The target is Ribonuclease P protein component 4 from Candidatus Woesearchaeota, possibly just one domain of it.

Target sequence: MQIKGKRRHKRKPSKAVGNAKTLVSRLFSMADEANDRSLADRYVQIARKTAMKVKLKLDSCFKRRYCHNCHTYLRPSVNCRVRLRKNMVVYYCLDCKHFNRIGYKKKIQP

Starting nanobody, numbered sequentially along the chain: QVQLVESGGGLVQPGRSLRLSCAASGYDFNYNYVAWYRQAPGKQRELVASITGRGRTDYADSVKGRFTISRDNGKNTVYLQMNSLKPEDTAVYYCNVDLGYYWGQGTQVTVSS

All structures and binding effects here are model predictions, so experiments could tell a different story.

## Step 1: L99Y

The binder's L99, in CDR3, rests against target residues R65, P76 and Y91, with a backbone hydrogen bond to Y91. Predicted binding strength for the L99Y variant is higher than for the starting design, so it becomes the parent sequence.

Tyrosine keeps the Y91 bond, lies against the target's R64, R65 and L74, and hydrogen-bonds to the L74 backbone. A larger ring with a polar tip probably suits this partly greasy, partly polar site.

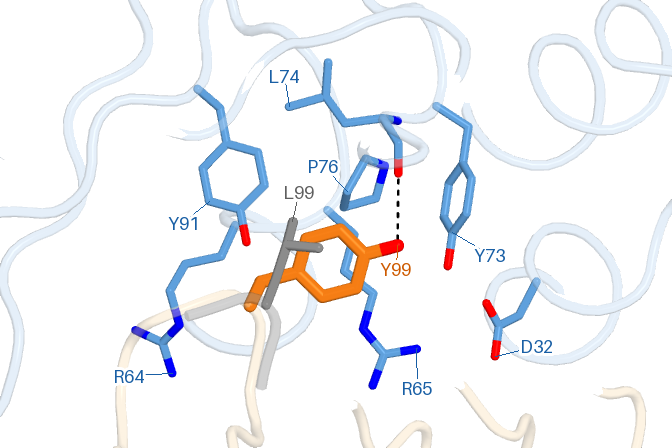
L99Y near target R64, R65, L74 and Y91, with the old side chain gray, the new one orange and target residues blue. Each close-up shows one of several predicted models, with close polar atoms joined by dashes; the discussion ignores those that don't recur across predictions.

## Step 2: R56K

In CDR2, R56 hydrogen-bonds to the target's N35 and A34 backbone, close to the like-charged R75. What R56K does, basically, is reduce predicted binding, so arginine stays.

Lysine keeps both bonds and the awkward charge but fits less closely against N35. The binder's T52 and D98 also lose contacts, which may contribute.

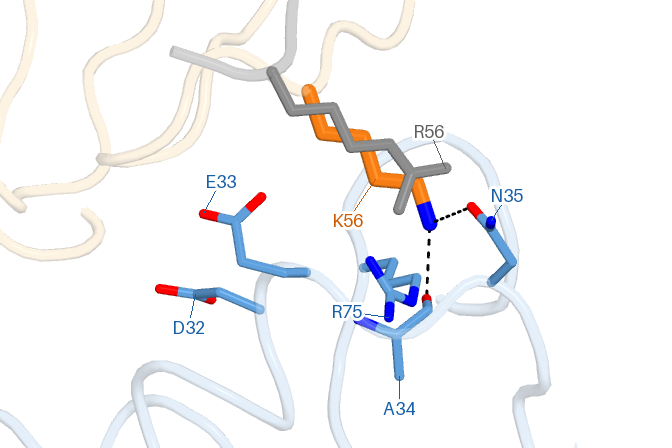
R56K with target A34, N35 and R75.

## Step 3: R56Y

R56Y puts an uncharged ring in place of that same arginine beside target A34 and N35. It seems that this mutation is inconsequential for predicted binding, and the parent sequence stands.

Tyrosine makes no steady target contact, while other contacts come and go across the interface. Arginine's hydrogen bonds therefore look dispensable, perhaps because removing the charge near target R75 offsets their loss.

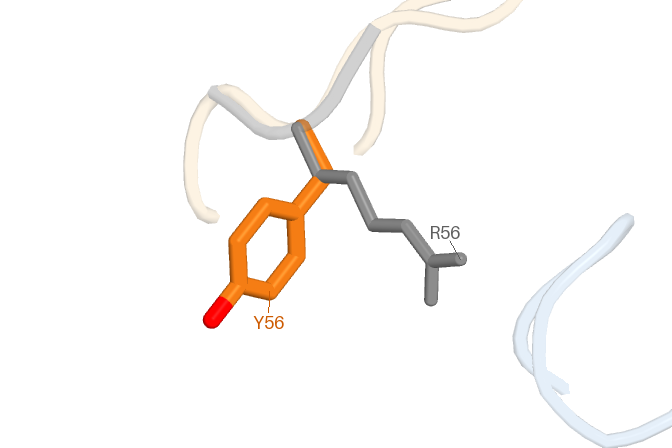
R56Y, with the old binder laid onto the new pose and no target residue near enough to draw.

## Step 4: T52Y

T52, also in CDR2, touches the target's D32 and E33 and hydrogen-bonds to E33. In this binder, T52Y boosts predicted binding and joins the parent sequence.

The ring lies against target D32 and R75, and the nanobody settles into a different position. Binder R54 gains a salt bridge to E33, and binder D58 gains one to R75. The benefit may come from this rearrangement as well as from the ring itself.

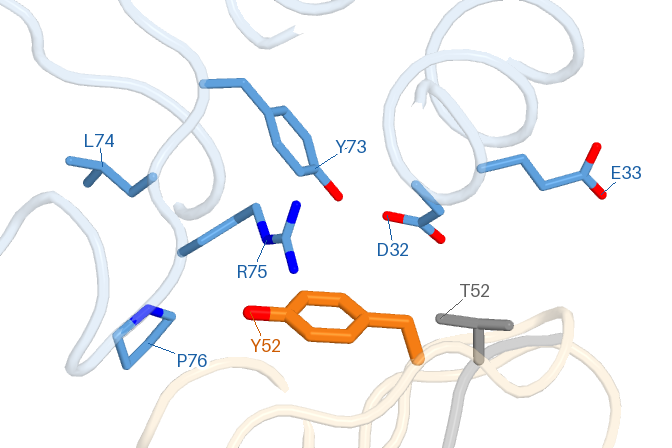
T52Y with target D32, E33, Y73 and R75.

## Step 5: D98H

CDR3's D98 touches target C61 and forms a salt bridge with R64. With D98H, the modelled complex seems more loosely bound, so aspartate is retained.

Histidine hydrogen-bonds to target S60 and R64, but the salt bridge is gone, and the neighboring binder Y99 loses its hold on L74. A negative charge is probably the better partner for R64.

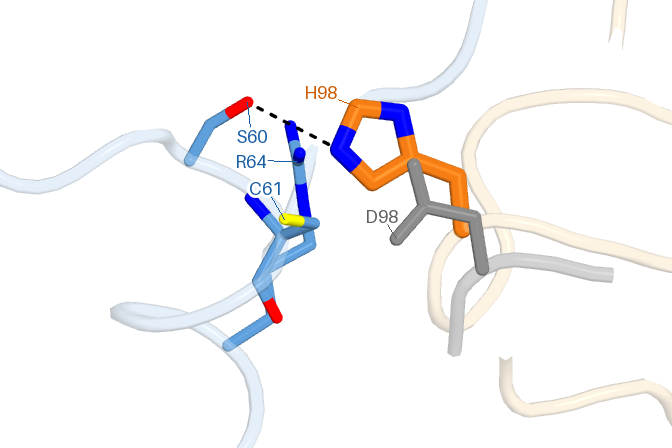
D98H with target S60, C61 and R64.

## Step 6: Y101F

CDR3's Y101 lies along target R64, G103, Y104 and K105, making a backbone-to-backbone hydrogen bond with K105. Predicted binding for the Y101F variant is stronger than for the parent sequence, and the mutation carries forward.

Phenylalanine keeps all of this except the G103 contact. The hydroxyl appears unnecessary, though the contacts don't explain the gain.

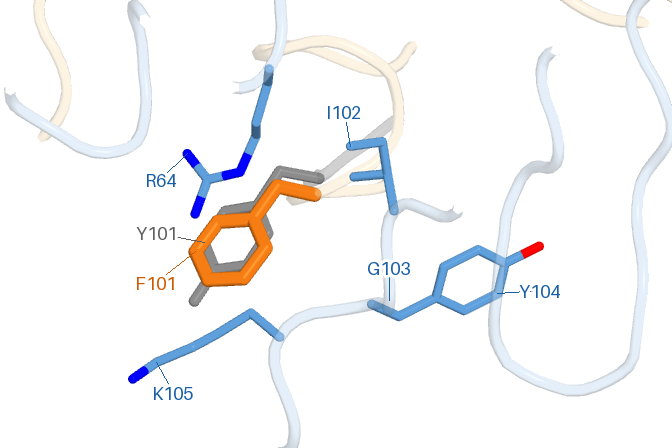
Y101F with target R64, G103, Y104 and K105.

## Step 7: N32H

The binder's N32, in CDR1, only grazes target R65. What N32H does is boost predicted binding, and it enters the parent sequence.

Histidine rests against target C61, which binder D98 stops touching. The ring may cover this spot better than a small amide can, enough to outweigh a lost salt bridge between binder R54 and target E33.

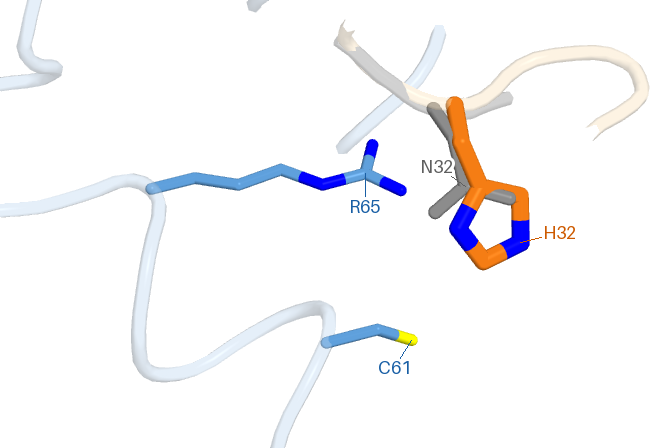
N32H with target C61 and R65.

## Step 8: F101Y

F101Y restores the hydroxyl to the ring that touches target R64 and K105. Placed in the current parent sequence, it seems inconsequential for predicted binding, so phenylalanine stays.

Tyrosine makes the same contacts, including the backbone bond. Phenylalanine's earlier advantage may depend on the surrounding sequence.

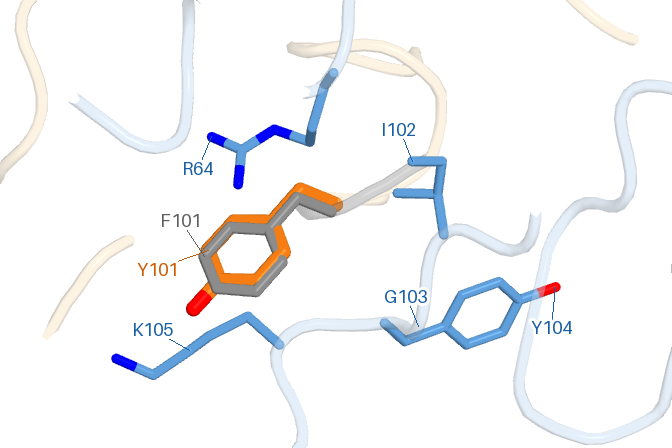
F101Y with target R64, Y104 and K105.

## Step 9: D58P

CDR2's D58 forms a salt bridge with target R75 and leans on V78. In this binder, D58P sharply reduces predicted binding and is dropped.

Proline only skims target P76 and S77, and the nanobody shifts. Losing the charge pair is a likely cause, though proline may also strain the backbone.

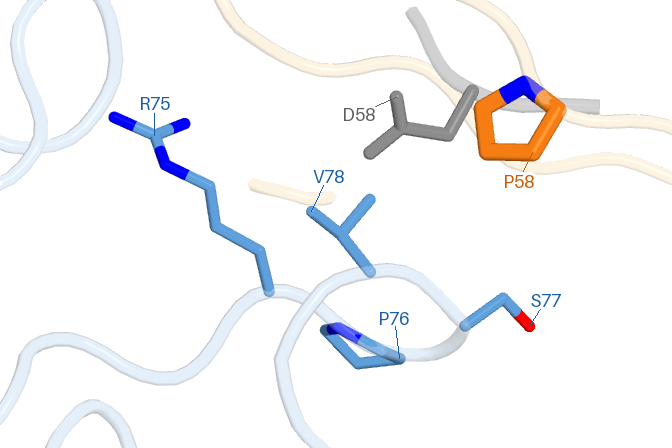
D58P with target R75, P76, S77 and V78.

## Step 10: Y33L

The binder's Y33, in CDR1, sits against target P76. With Y33L, the modelled complex seems just as tightly bound, and tyrosine remains.

Leucine reaches P76 too, suggesting that a nonpolar surface is enough here.

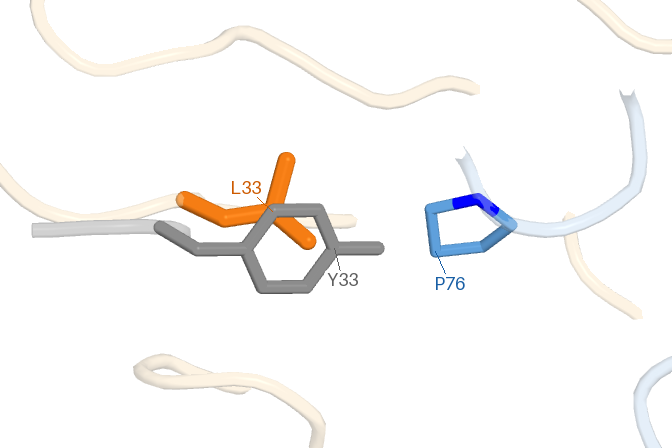
Y33L with target P76.

## Step 11: Y52R

The binder's Y52 now spans target D32, Y73, R75 and P76. Predicted binding strength for the Y52R variant is far lower than for the parent sequence, which keeps its tyrosine.

Arginine holds on only to D32 and brings a positive charge near R75, while binder D58 loses its salt bridge there. Repulsion and the missing ring probably both hurt.

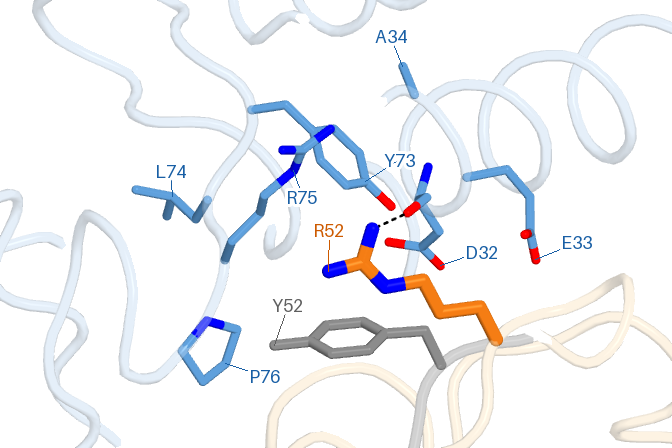
Y52R with target D32, Y73, R75 and P76.

## Step 12: R54N

CDR2's R54 rests against target E33, no longer forming a salt bridge. What R54N does, basically, is leave predicted binding as it was, so it is not adopted.

Asparagine touches target D32 and hydrogen-bonds to E33 and the S29 backbone. These bonds may simply replace ones the same groups would make with water.

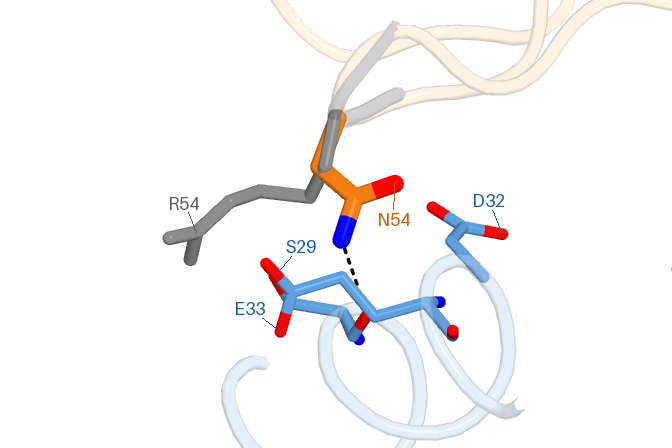
R54N with target S29, D32 and E33.

## Step 13: H32D

The binder's H32 lies against target C61. It seems that H32D is strongly unfavorable to predicted binding, and histidine stays.

Aspartate gains a salt bridge with target R65 but gives up C61. Covering C61 appears more valuable than this charge pair, and the new acid may also sit uneasily near the target's own D32.

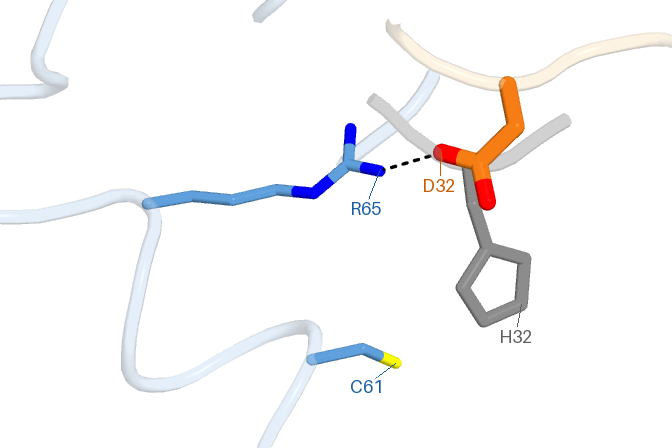
H32D with target C61 and R65.

## Step 14: Y31H and R54G

Binder Y31, in CDR1, only brushes target D32 and R65, while binder R54 leans on E33. Together, Y31H and R54G boost predicted binding, and both join the parent sequence.

Histidine remains as peripheral as tyrosine was, and glycine hardly reaches target D32 and E33. The contacts don't explain the gain, and neither mutation can be credited alone.

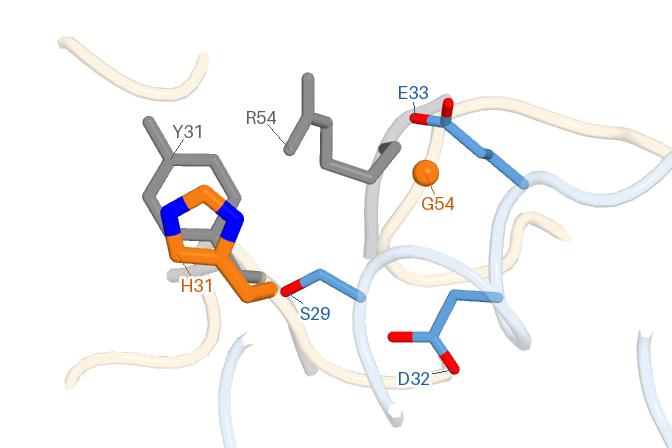
R54G and Y31H with target S29, D32 and E33.

## Step 15: Y99V

Binder Y99 touches target R64, R65, L74, P76 and Y91, hydrogen-bonding with L74 and Y91. With Y99V, the modelled complex seems much more loosely bound, so tyrosine is kept.

Valine reaches only Y91. The salt bridge from binder D98 and the backbone bond from binder F101 also vanish, suggesting that the large ring steadies much of CDR3.

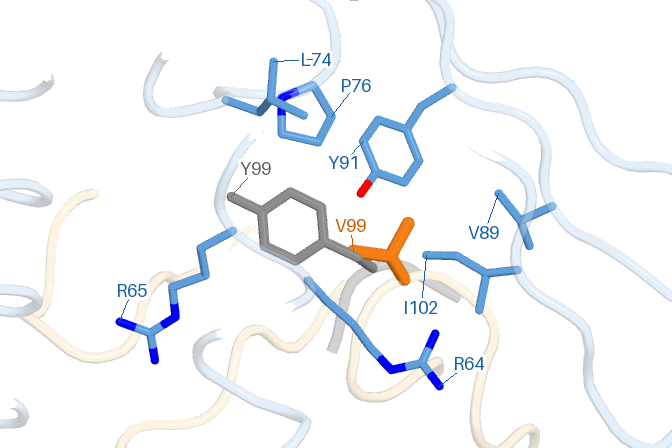
Y99V with target R64, R65, L74, P76 and Y91.

## Step 16: H31E and F101L

Binder H31 sits at the fringe of target D32 and R65, and binder F101 touches R64 and K105. Predicted binding for the H31E and F101L variant is weaker than for the parent sequence, so neither is kept.

The contacts are essentially unchanged and offer no explanation. An acid near target D32 could be responsible, as could losing the ring at binder position 101.

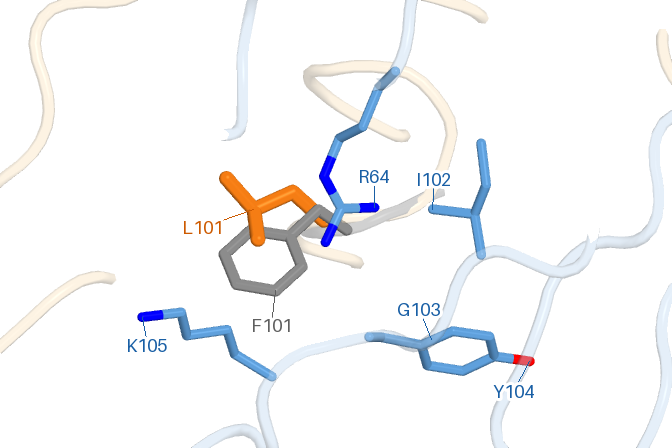
F101L with target R64, Y104 and K105.

## Step 17: H32N and G53S

Binder H32 covers target C61, and G53, in CDR2, just grazes target D32. What H32N and G53S do together is greatly reduce predicted binding, and both are discarded.

Serine hydrogen-bonds to target D32, but asparagine leaves C61 and binder Y52 loses Y73 and P76. Step 7 suggests that giving up histidine accounts for some of the drop, while serine's share is unknown.

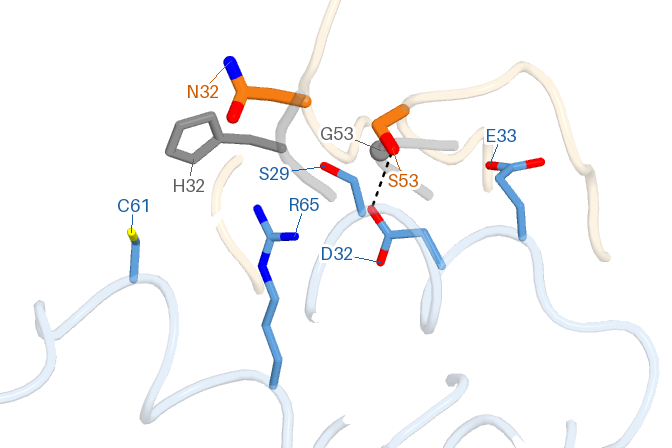
G53S and H32N with target D32, E33, C61 and R65.

## Step 18: G100L

CDR3's G100 makes only faint contact with target V89, Y91, I102, G103 and Y104. It seems that G100L is strongly unfavorable to predicted binding, so glycine stays.

Leucine touches target V89, but the nanobody moves, pulling binder Y37 off L84 and binder Y52 off Y73 and P76. There may be too little room, or the loop may need glycine's flexibility.

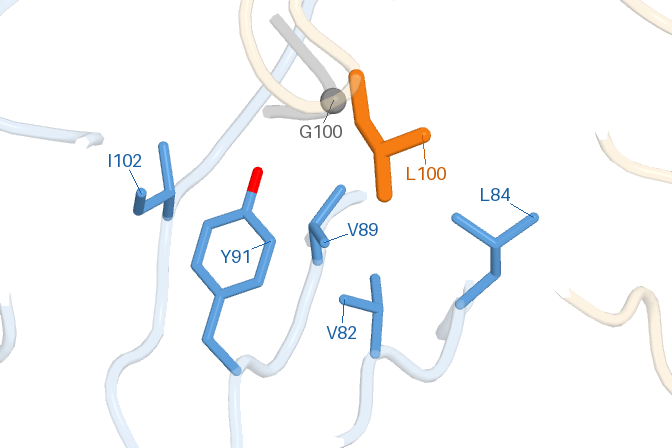
G100L with target V89, Y91 and I102.

## What this target wants

The best design comes from step 14 and carries Y31H, N32H, T52Y, R54G, L99Y and Y101F. It is predicted to bind far better than the starting nanobody, with a confidently modelled interface.

Final sequence: QVQLVESGGGLVQPGRSLRLSCAASGYDFNHHYVAWYRQAPGKQRELVASIYGGGRTDYADSVKGRFTISRDNGKNTVYLQMNSLKPEDTAVYYCNVDYGFYWGQGTQVTVSS

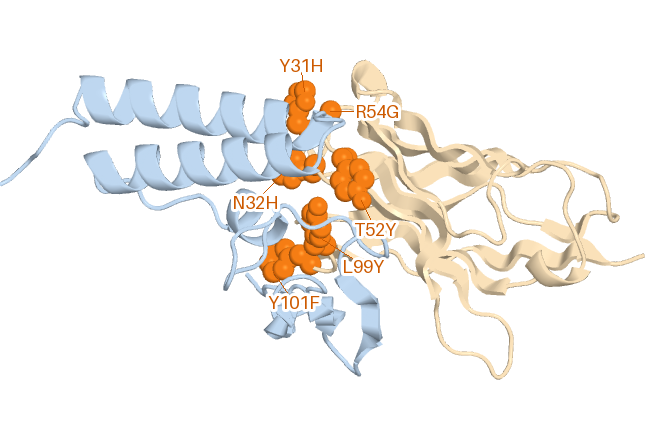
The final complex, with the target pale blue, the binder pale orange and side chains that differ from the start as orange spheres.

The predictions favor rings at the center of the interface: binder Y99 reaching target R64, R65, L74, P76 and Y91, binder Y52 across Y73, R75 and P76, and binder H32 against C61. They also favor aspartates at binder positions 58 and 98, paired with target R75 and R64. Binder position 101 takes either phenylalanine or tyrosine beside target K105, and position 33 takes tyrosine or leucine against P76. Framework residues Y37, R45, L47 and W103 add contacts around target P76, V82, L84 and Y104, though none was varied.

Binder positions 54 and 56 look more forgiving, apart from lysine at 56. The predictions argue against valine at binder position 99, arginine at 52, proline at 58, histidine at 98, aspartate at 32 and leucine in place of G100. In these models, a new hydrogen bond or salt bridge does not make up for dislodging one of the central rings.